# Reading an antibody interface with thioredoxin

A tryptophan on a β-strand marks this site on bacterial thioredoxin, a small redox protein. Around it lies a nonpolar patch of proline, methionine and leucine, bordered by acidic side chains and a lysine. What should an antibody Fv offer such a surface?

Target sequence: MVELTKENFDAEVKESALPVLVDFWGPKCGPCMALLPSVEEMAKEFDGRVKFCSVDVSGNRRVAIANKVMGIPAFLFWKDGAEVARISGGDATLEKIRENVEALLK

Starting design: VH: QVQLVQSGAEVKKPGASVKVSCKAFGYTFTDYGIHWVRQAPGQGLEWVGWIDPDSGETRYAQKFQGRVTMTRDTSISTAYMELSRLRSDDTAVYYCARILAIHDKILESWGQGTMVTVSS VL: DIQMTQSPSSVSASVGDRVTIACQASQYIRHRLNWYQQRPGKAPQLLIYKADTLQSGVPSRFSGSGSGTDFTLTINSLQPEDFATYYCQQGLTQPATFGGGTKLEIK

The two are predicted to dock like this:
Amino acid sequence: MVELTKENFDAEVKESALPVLVDFWGPKCGPCMALLPSVEEMAKEFDGRVKFCSVDVSGNRRVAIANKVMGIPAFLFWKDGAEVARISGGDATLEKIRENVEALLK
Amino acid sequence: QVQLVQSGAEVKKPGASVKVSCKAFGYTFTDYGIHWVRQAPGQGLEWVGWIDPDSGETRYAQKFQGRVTMTRDTSISTAYMELSRLRSDDTAVYYCARILAIHDKILESWGQGTMVTVSS
Amino acid sequence: DIQMTQSPSSVSASVGDRVTIACQASQYIRHRLNWYQQRPGKAPQLLIYKADTLQSGVPSRFSGSGSGTDFTLTINSLQPEDFATYYCQQGLTQPATFGGGTKLEIK
């Protein structure tokens, strides 16, 4: 997965030729850490079709604020330079993440 | 060229304090976090803490909480670590290290180390 | 805190040998694992970061692998200058915990 900061967010997400998933996470977030292995496997499955990115909010608070991420886990789905969906908190299940990733390809 | 130059060796008695300095060269001091790591003779590396030179924010390992203070003087590009109530098991080489660009937990550039000996 | 376990604690090897050093994290750390080399009497030096990325100037005989909890440093065709102590370190959380070290000695 591509690690995002304020320095590369625009190039990797807004200017991406592929649809983008952005995983807002933190190392002290238990649910975030439980999801990450599965999200990284999904990133391999969709390699070349959907770009998977992550933001460590513990060191990138400005990126979280700029995207109106109020709590984690949060998954933002981008296409053609715009956010088209998001899921967060208890709604951030692997099933719903996959549904939204597959929706980016339609 | 990035360089971190530390103050010279110190010999202290138990109960005293020591303040180690770490002067930065070759980069914008406030752009990069500084970690402090120690190594007792013949032992491994132990994280002491970290400072953000821009904000002055600090984080300390729990075993040093209440005994260590990390500060900086941005006008002379220098970080400091002060350890109080010294005891013999604080005898170690103390290193400062600068992070790798935006990677706040990758220790790219290290000072030469400062030996602190605590003996009665 | 995330505990880092290195093995072996020491290894004796000859010039030209291949050596493998293992590092295990007590919890999932993604690829956030760094390796440092410390020659006797010297400060540690960054060798590999993010599990498999060589720091500038590090010879290609060094390689790193692994993700999650299990990581490996491999040195192919040991040279005299490689006899040192090697430390792994997790870069996921503070405190930035280190492994206990692996001392590589000439046989």

Every structure and binding outcome here is computed rather than measured. Binder residues carry H: for the heavy chain or L: for the light chain, and target residues have no prefix. Numbering is sequential along each chain and follows no antibody scheme.

At the start, the light chain makes most of the contacts. Its CDR-L1 loop meets Trp25, the acids Glu3 and Asp56, and the helix bearing Leu36, Pro37 and Glu40. CDR-L3 lies against Trp25, Pro27 and Met33. Each variant is made from the best design so far and compared with it.

## Variant 1

Does H:Ile102Pro/L:Arg32Glu/L:Leu92Met retain less predicted affinity than the starting design?

Prediction: Yes, it retains less. In the starting design, L:Arg32 of CDR-L1 forms salt bridges with Glu3 and Asp56 and rests on Trp25. L:Leu92 of CDR-L3 nestles against Trp25, Pro27 and Met33, while H:Ile102 of CDR-H3 touches Thr5. A glutamate facing two acids probably repels them, but the variant cannot be placed reliably, and any of the three substitutions could contribute.

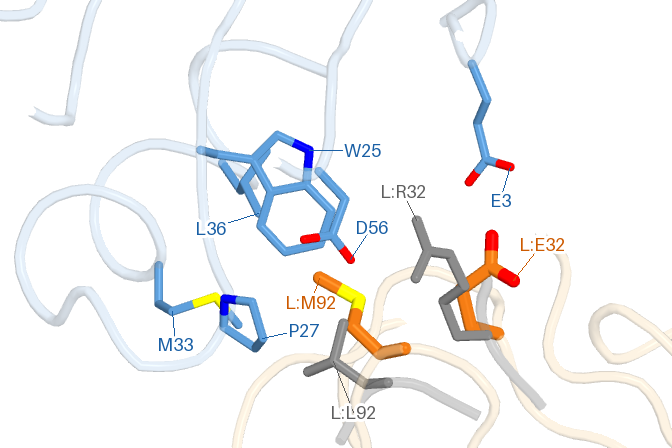
L:Leu92Met and L:Arg32Glu near Glu3, Trp25, Met33 and Asp56, with old side chains gray, new ones orange and target residues blue. Throughout, dashed lines are the polar contacts of just the one model drawn; a bond that most other predictions lack is treated as absent in the text.

## Variant 2

In the model, does H:Ile99Ser/L:His31Tyr/L:Thr93Pro tighten or loosen the complex?

Prediction: It loosens the complex. Beforehand, L:His31 of CDR-L1 hydrogen-bonds to Glu3, L:Thr93 of CDR-L3 touches Pro27, and H:Ile99 of CDR-H3 makes no lasting contact. Tyrosine may be too long to preserve the hydrogen bond, and proline may strain its loop, though the new geometry is uncertain.

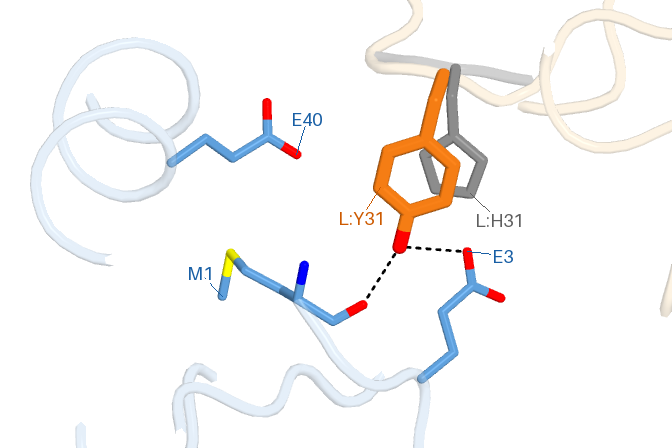
L:His31Tyr with Met1, Glu3 and Glu40.

## Variant 3

Does L:Tyr28Phe retain, exceed or fall short of the starting design's computed binding?

Prediction: It falls short. This CDR-L1 tyrosine lies against Pro37 and hydrogen-bonds to Glu40. Phenylalanine keeps the ring but lacks the hydroxyl, and yields no dependable bound structure. That suggests the hydroxyl helps seat the loop on the helix.

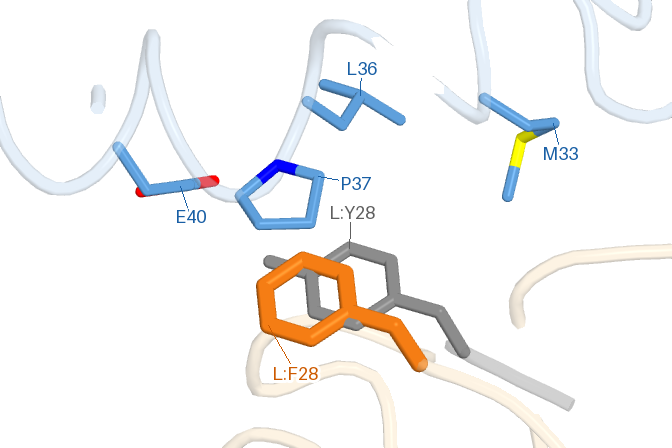
L:Tyr28Phe beside Leu36, Pro37 and Glu40.

## Variant 4

Before anyone orders L:Tyr28Asn/L:Leu92Phe, should we expect it to hurt binding?

Prediction: Yes, binding suffers. Asparagine is polar, but has neither tyrosine's ring for Pro37 nor its reach toward Glu40. Phenylalanine may crowd the space L:Leu92 occupies among Trp25, Pro27 and Met33. The new contacts are unresolved, and we cannot separate the two effects.

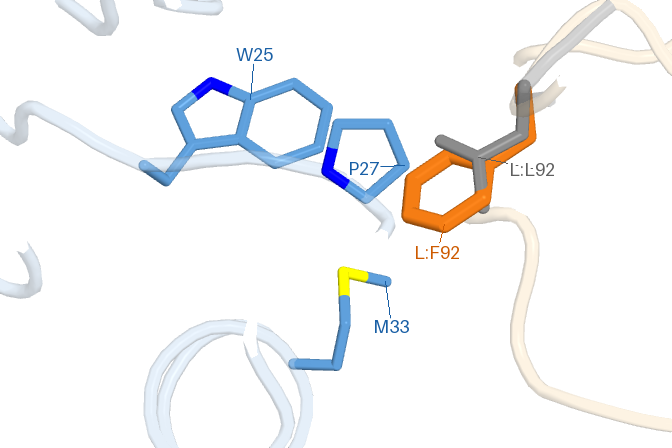
L:Leu92Phe, laid onto the earlier design's pose, with Trp25, Pro27 and Met33.

## Variant 5

Is L:Arg32Asn/L:Leu92Trp deleterious to modelled binding?

Prediction: Yes, it is deleterious. Short, neutral asparagine cannot reproduce arginine's salt bridges to Glu3 and Asp56, and tryptophan is much bulkier than the leucine beside Trp25. Lost charge and crowding are both plausible causes, though no trustworthy structure emerges to check them against.

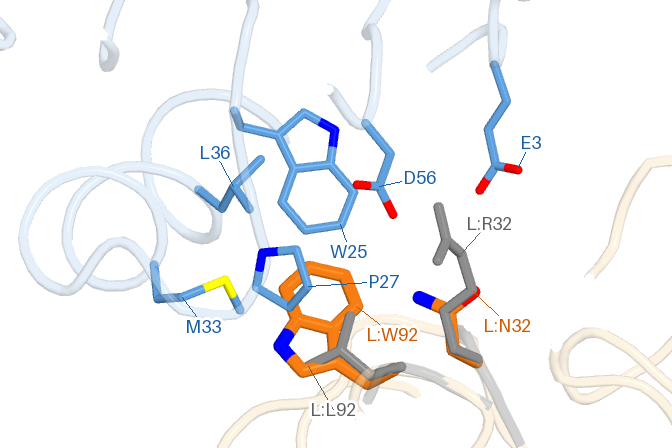
L:Leu92Trp and L:Arg32Asn, overlaid on the earlier pose, near Glu3, Trp25, Met33 and Asp56.

## Variant 6

Does L:Thr93His render the modelled antibody less effective at binding?

Prediction: Yes, less effective. Threonine sits against Pro27, whereas the histidine variant has no clear placement. Perhaps the larger ring fits this edge of the site poorly.

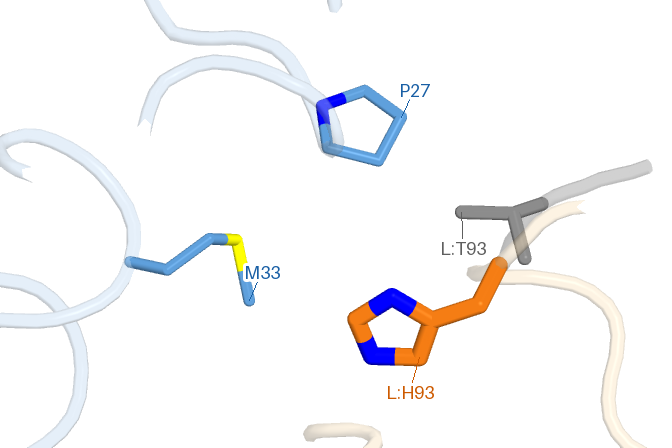
L:Thr93His with Pro27 and Met33.

## Variant 7

Does L:Tyr28Leu retain less predicted affinity than the best design so far, still the starting one?

Prediction: Yes, it retains less. Leucine could offer Pro37 a nonpolar surface, but it has no flat ring and cannot hydrogen-bond to Glu40 through its side chain. Its actual contacts are uncertain, yet hydrophobicity alone appears insufficient here.

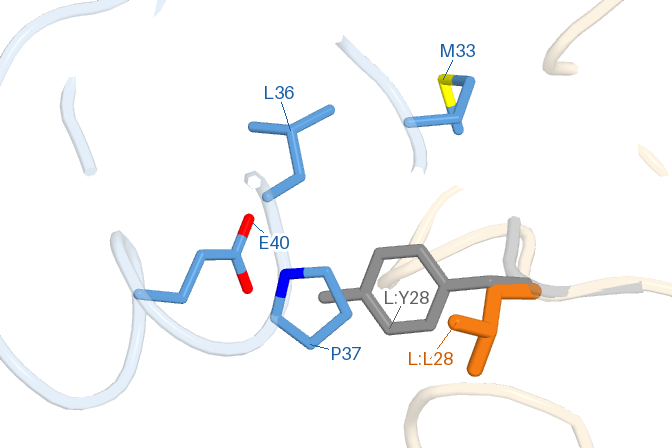
L:Tyr28Leu, superimposed on the earlier pose, beside Leu36, Pro37 and Glu40.

## Variant 8

In the model, does L:Thr93Asp tighten or loosen the complex?

Prediction: It tightens the complex. Aspartate keeps threonine's contact with Pro27, and also lies against Lys28 and forms a salt bridge with it. As the only substitution, it earns the credit. The likely reason is that a compact acid complements the lysine, which in the starting design faces a like charge from H:Arg59 of CDR-H2. This becomes the best design so far.

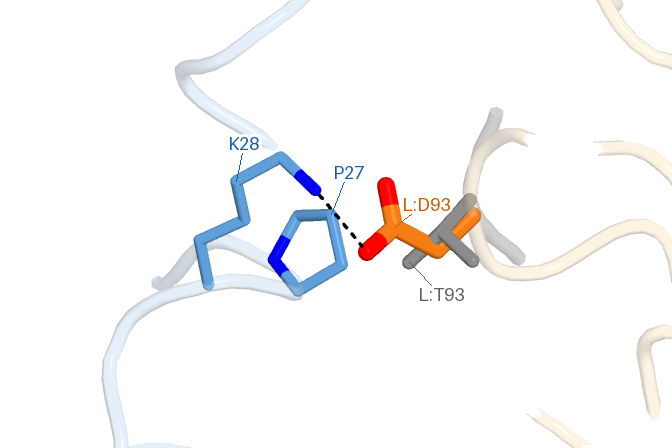
L:Thr93Asp with Pro27 and Lys28.

## Variant 9

Does H:Ile102Ala/L:Tyr28Arg retain, exceed or fall short of the computed binding of the best design so far?

Prediction: It falls far short. In that design, H:Ile102 only grazes Thr5, while L:Tyr28 covers Leu36 and Pro37, now without a steady bond to Glu40. Flexible arginine may be a poor replacement for the ring, even with an acid nearby. However, the variant's position is unclear, and the alanine may share the blame.

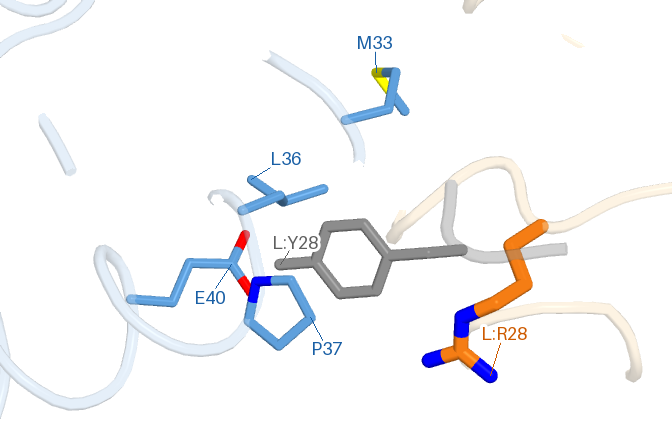
L:Tyr28Arg beside Leu36, Pro37 and Glu40.

## Variant 10

Before L:Tyr28Phe/L:Arg32Leu/L:Asp93Leu goes on an order sheet, is it expected to hurt binding?

Prediction: Yes, binding suffers greatly. The two leucines remove the charges that pair with Glu3, Asp56 and Lys28, and phenylalanine removes the hydroxyl beside the helix. No convincing complex emerges, consistent with a charged rim that needs polar partners.

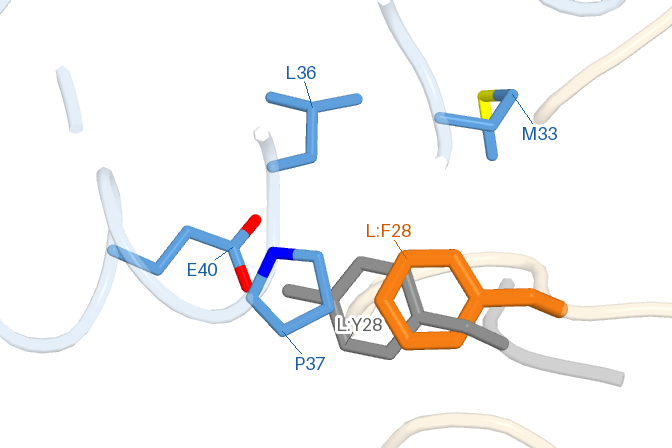
L:Tyr28Phe with Met33, Leu36, Pro37 and Glu40.

## Variant 11

Is L:Tyr28Ala/L:Asp93Gly deleterious to modelled binding?

Prediction: Yes, severely. Alanine leaves only a methyl group where the ring covers Leu36 and Pro37, and glycine has no side chain for Pro27 or Lys28. Trimming both light-chain loops at once probably explains why the model finds no secure fit.

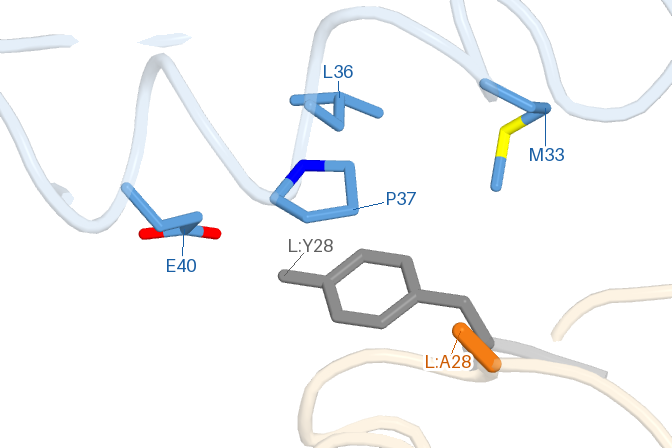
L:Tyr28Ala, laid onto the earlier pose, near Leu36, Pro37 and Glu40.

## Variant 12

Does H:Lys105Pro/L:Arg32Lys render the modelled antibody less effective at binding?

Prediction: No, more effective. L:Lys32 keeps the salt bridge to Glu3 and the contact with Trp25, but gives up arginine's bridge to Asp56. At H:105 in CDR-H3, neither residue steadily touches the target. The contacts do not explain the gain, and neither substitution can claim it alone. Both are carried forward.

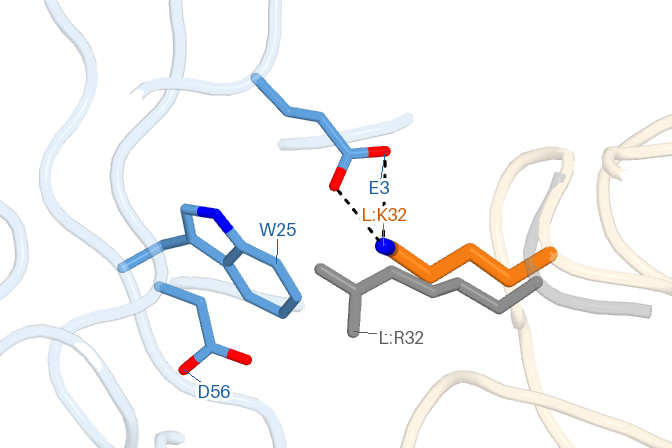
L:Arg32Lys with Glu3, Trp25 and Asp56.

## Variant 13

Does H:His103Lys/L:Gln27Phe/L:His31Asn retain less predicted affinity than the best design so far?

Prediction: No, it retains about the same. Two positions without lasting contacts acquire them: L:Phe27 of CDR-L1 leans on Met33, and H:Lys103 of CDR-H3 brushes Gly59. Meanwhile, L:Asn31 loses histidine's hydrogen bond to Glu3. These effects may cancel, or each may be small. None of the substitutions is kept.

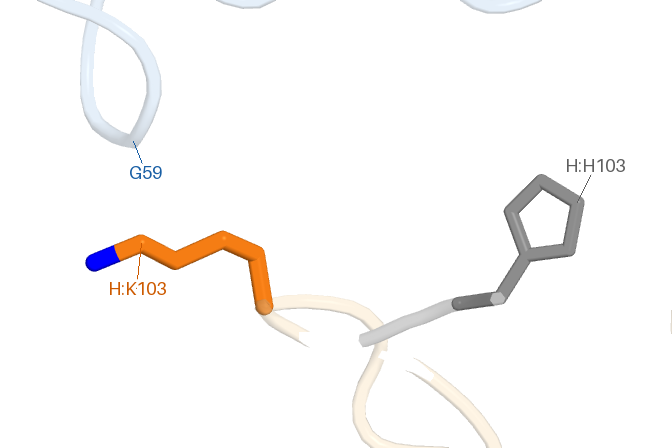
H:His103Lys near Gly59, with the old binder laid onto the new pose.

## Variant 14

In the model, does H:Leu100Phe/H:Ala101Ser/L:Arg30Met tighten or loosen the complex?

Prediction: It loosens the complex. L:Arg30 of CDR-L1 does two jobs: it lies along Trp25 and Leu36, and it makes a salt bridge to Glu40 and a hydrogen bond to Ser54. Methionine preserves only the nonpolar contacts. The lost polar bonds are the likeliest cause, since the two CDR-H3 positions make no steady contact before or after, though they could affect loop shape.

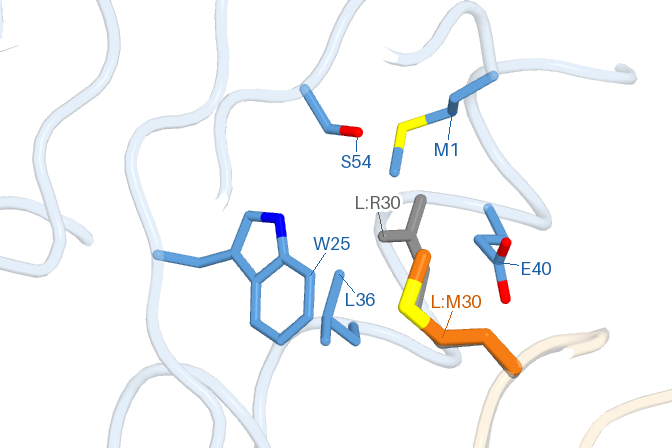
L:Arg30Met with Trp25, Leu36, Glu40 and Ser54.

## Variant 15

Does L:Tyr28Lys retain, exceed or fall short of the computed binding of the best design so far?

Prediction: It falls far short. Tyrosine spreads over Leu36 and Pro37, and this one substitution leaves the complex poorly defined. Lysine could in principle pair with Glu40, but charge apparently cannot replace a broad, hydroxyl-tipped ring.

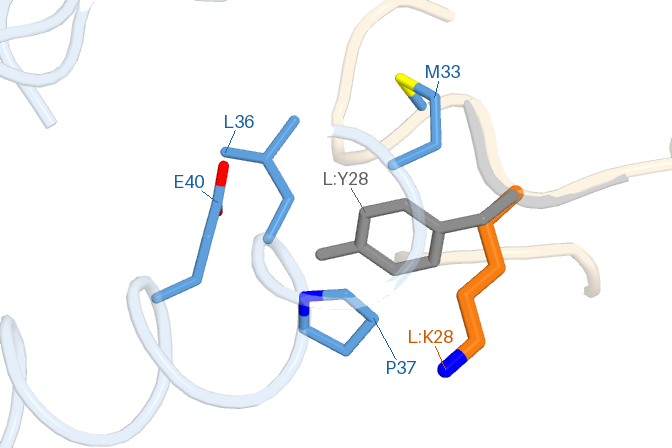
L:Tyr28Lys, overlaid on the earlier pose, beside Leu36, Pro37 and Glu40.

## Variant 16

If we order H:His103Tyr/L:Arg30Trp/L:Lys32His, should we expect binding to suffer?

Prediction: Yes, it suffers badly. Two positive side chains on Trp25 give way to largely uncharged rings, presumably forfeiting the salt bridges to Glu40 and Glu3. H:His103 has no steady contact to lose, but without a reliable structure we cannot exclude an effect of its replacement.

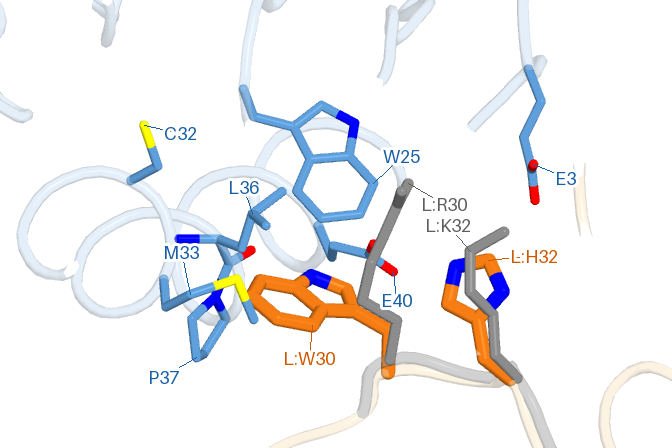
L:Arg30Trp and L:Lys32His, superimposed on the earlier pose, with Glu3, Trp25, Leu36 and Glu40.

## Variant 17

Is H:Leu100Lys/H:Pro105Lys/L:Gln94Leu deleterious to modelled binding?

Prediction: No, it is advantageous. H:Lys100 makes no lasting contact, like the leucine before it. H:Lys105, the starting residue restored, just reaches Asp56, which proline does not. L:Leu94 of CDR-L3 skims Lys28 much as glutamine does. Added positive charge may suit the target's acids, but such faint contacts leave the gain largely unexplained. All three substitutions are kept.

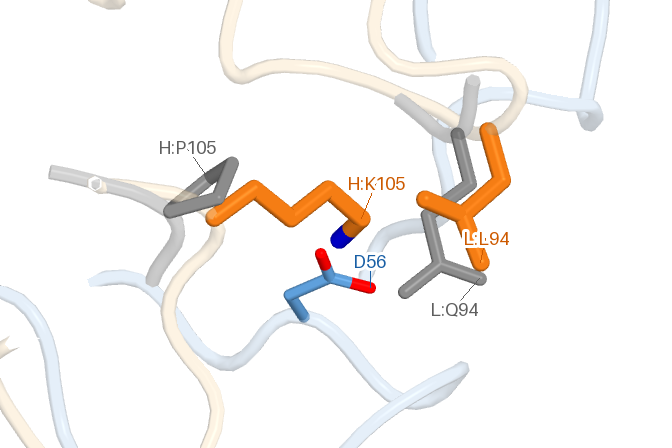
L:Gln94Leu and H:Pro105Lys, shown with Asp56.

## The resulting design

Variant 17 is the best overall, with far better predicted binding than the start. It differs from the start by H:Leu100Lys/L:Arg32Lys/L:Thr93Asp/L:Gln94Leu.

Final sequence: VH: QVQLVQSGAEVKKPGASVKVSCKAFGYTFTDYGIHWVRQAPGQGLEWVGWIDPDSGETRYAQKFQGRVTMTRDTSISTAYMELSRLRSDDTAVYYCARIKAIHDKILESWGQGTMVTVSS VL: DIQMTQSPSSVSASVGDRVTIACQASQYIRHKLNWYQQRPGKAPQLLIYKADTLQSGVPSRFSGSGSGTDFTLTINSLQPEDFATYYCQQGLDLPATFGGGTKLEIK

Its interface is modelled with moderate confidence. L:Tyr28 again hydrogen-bonds to Glu40, and H:His103 makes a hydrogen bond to the backbone of Gly59.

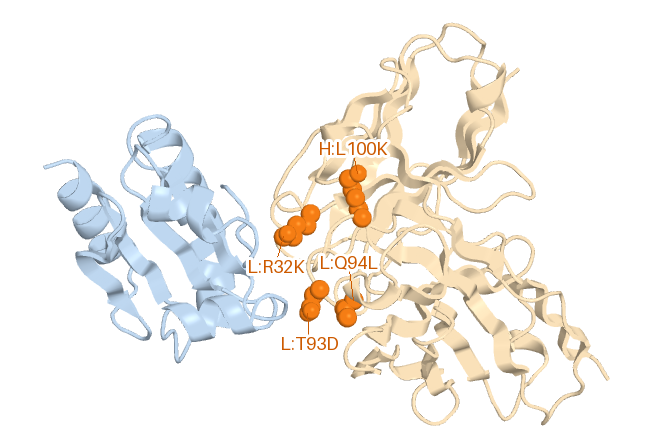
The whole final complex, with thioredoxin pale blue, the binder pale orange and side chains that differ from the start as orange spheres.

## What does this target want from a binder?

The predictions favor light-chain loops that cover the patch around Trp25 and complement the charges on its rim. In CDR-L1, that means tyrosine at L:28 against the helix, arginine at L:30 for Trp25, Leu36, Glu40 and Ser54, and a long positive side chain at L:32 for Trp25 and Glu3. L:His31 adds a hydrogen bond that may be replaceable.

In CDR-L3, they favor leucine at L:92 among Trp25, Pro27 and Met33, although its alternatives appear only alongside other substitutions. Aspartate at L:93, facing Lys28, gives the one predicted gain traceable to a single substitution. The heavy chain contributes little direct contact and accommodates lysines in CDR-H3.

The predictions argue most directly against replacing L:Tyr28, even with phenylalanine, or putting histidine at L:93. The combined variants also caution against large aromatics at L:92, removing the charges at L:30, L:32 or L:93, and placing an acid opposite Glu3 and Asp56.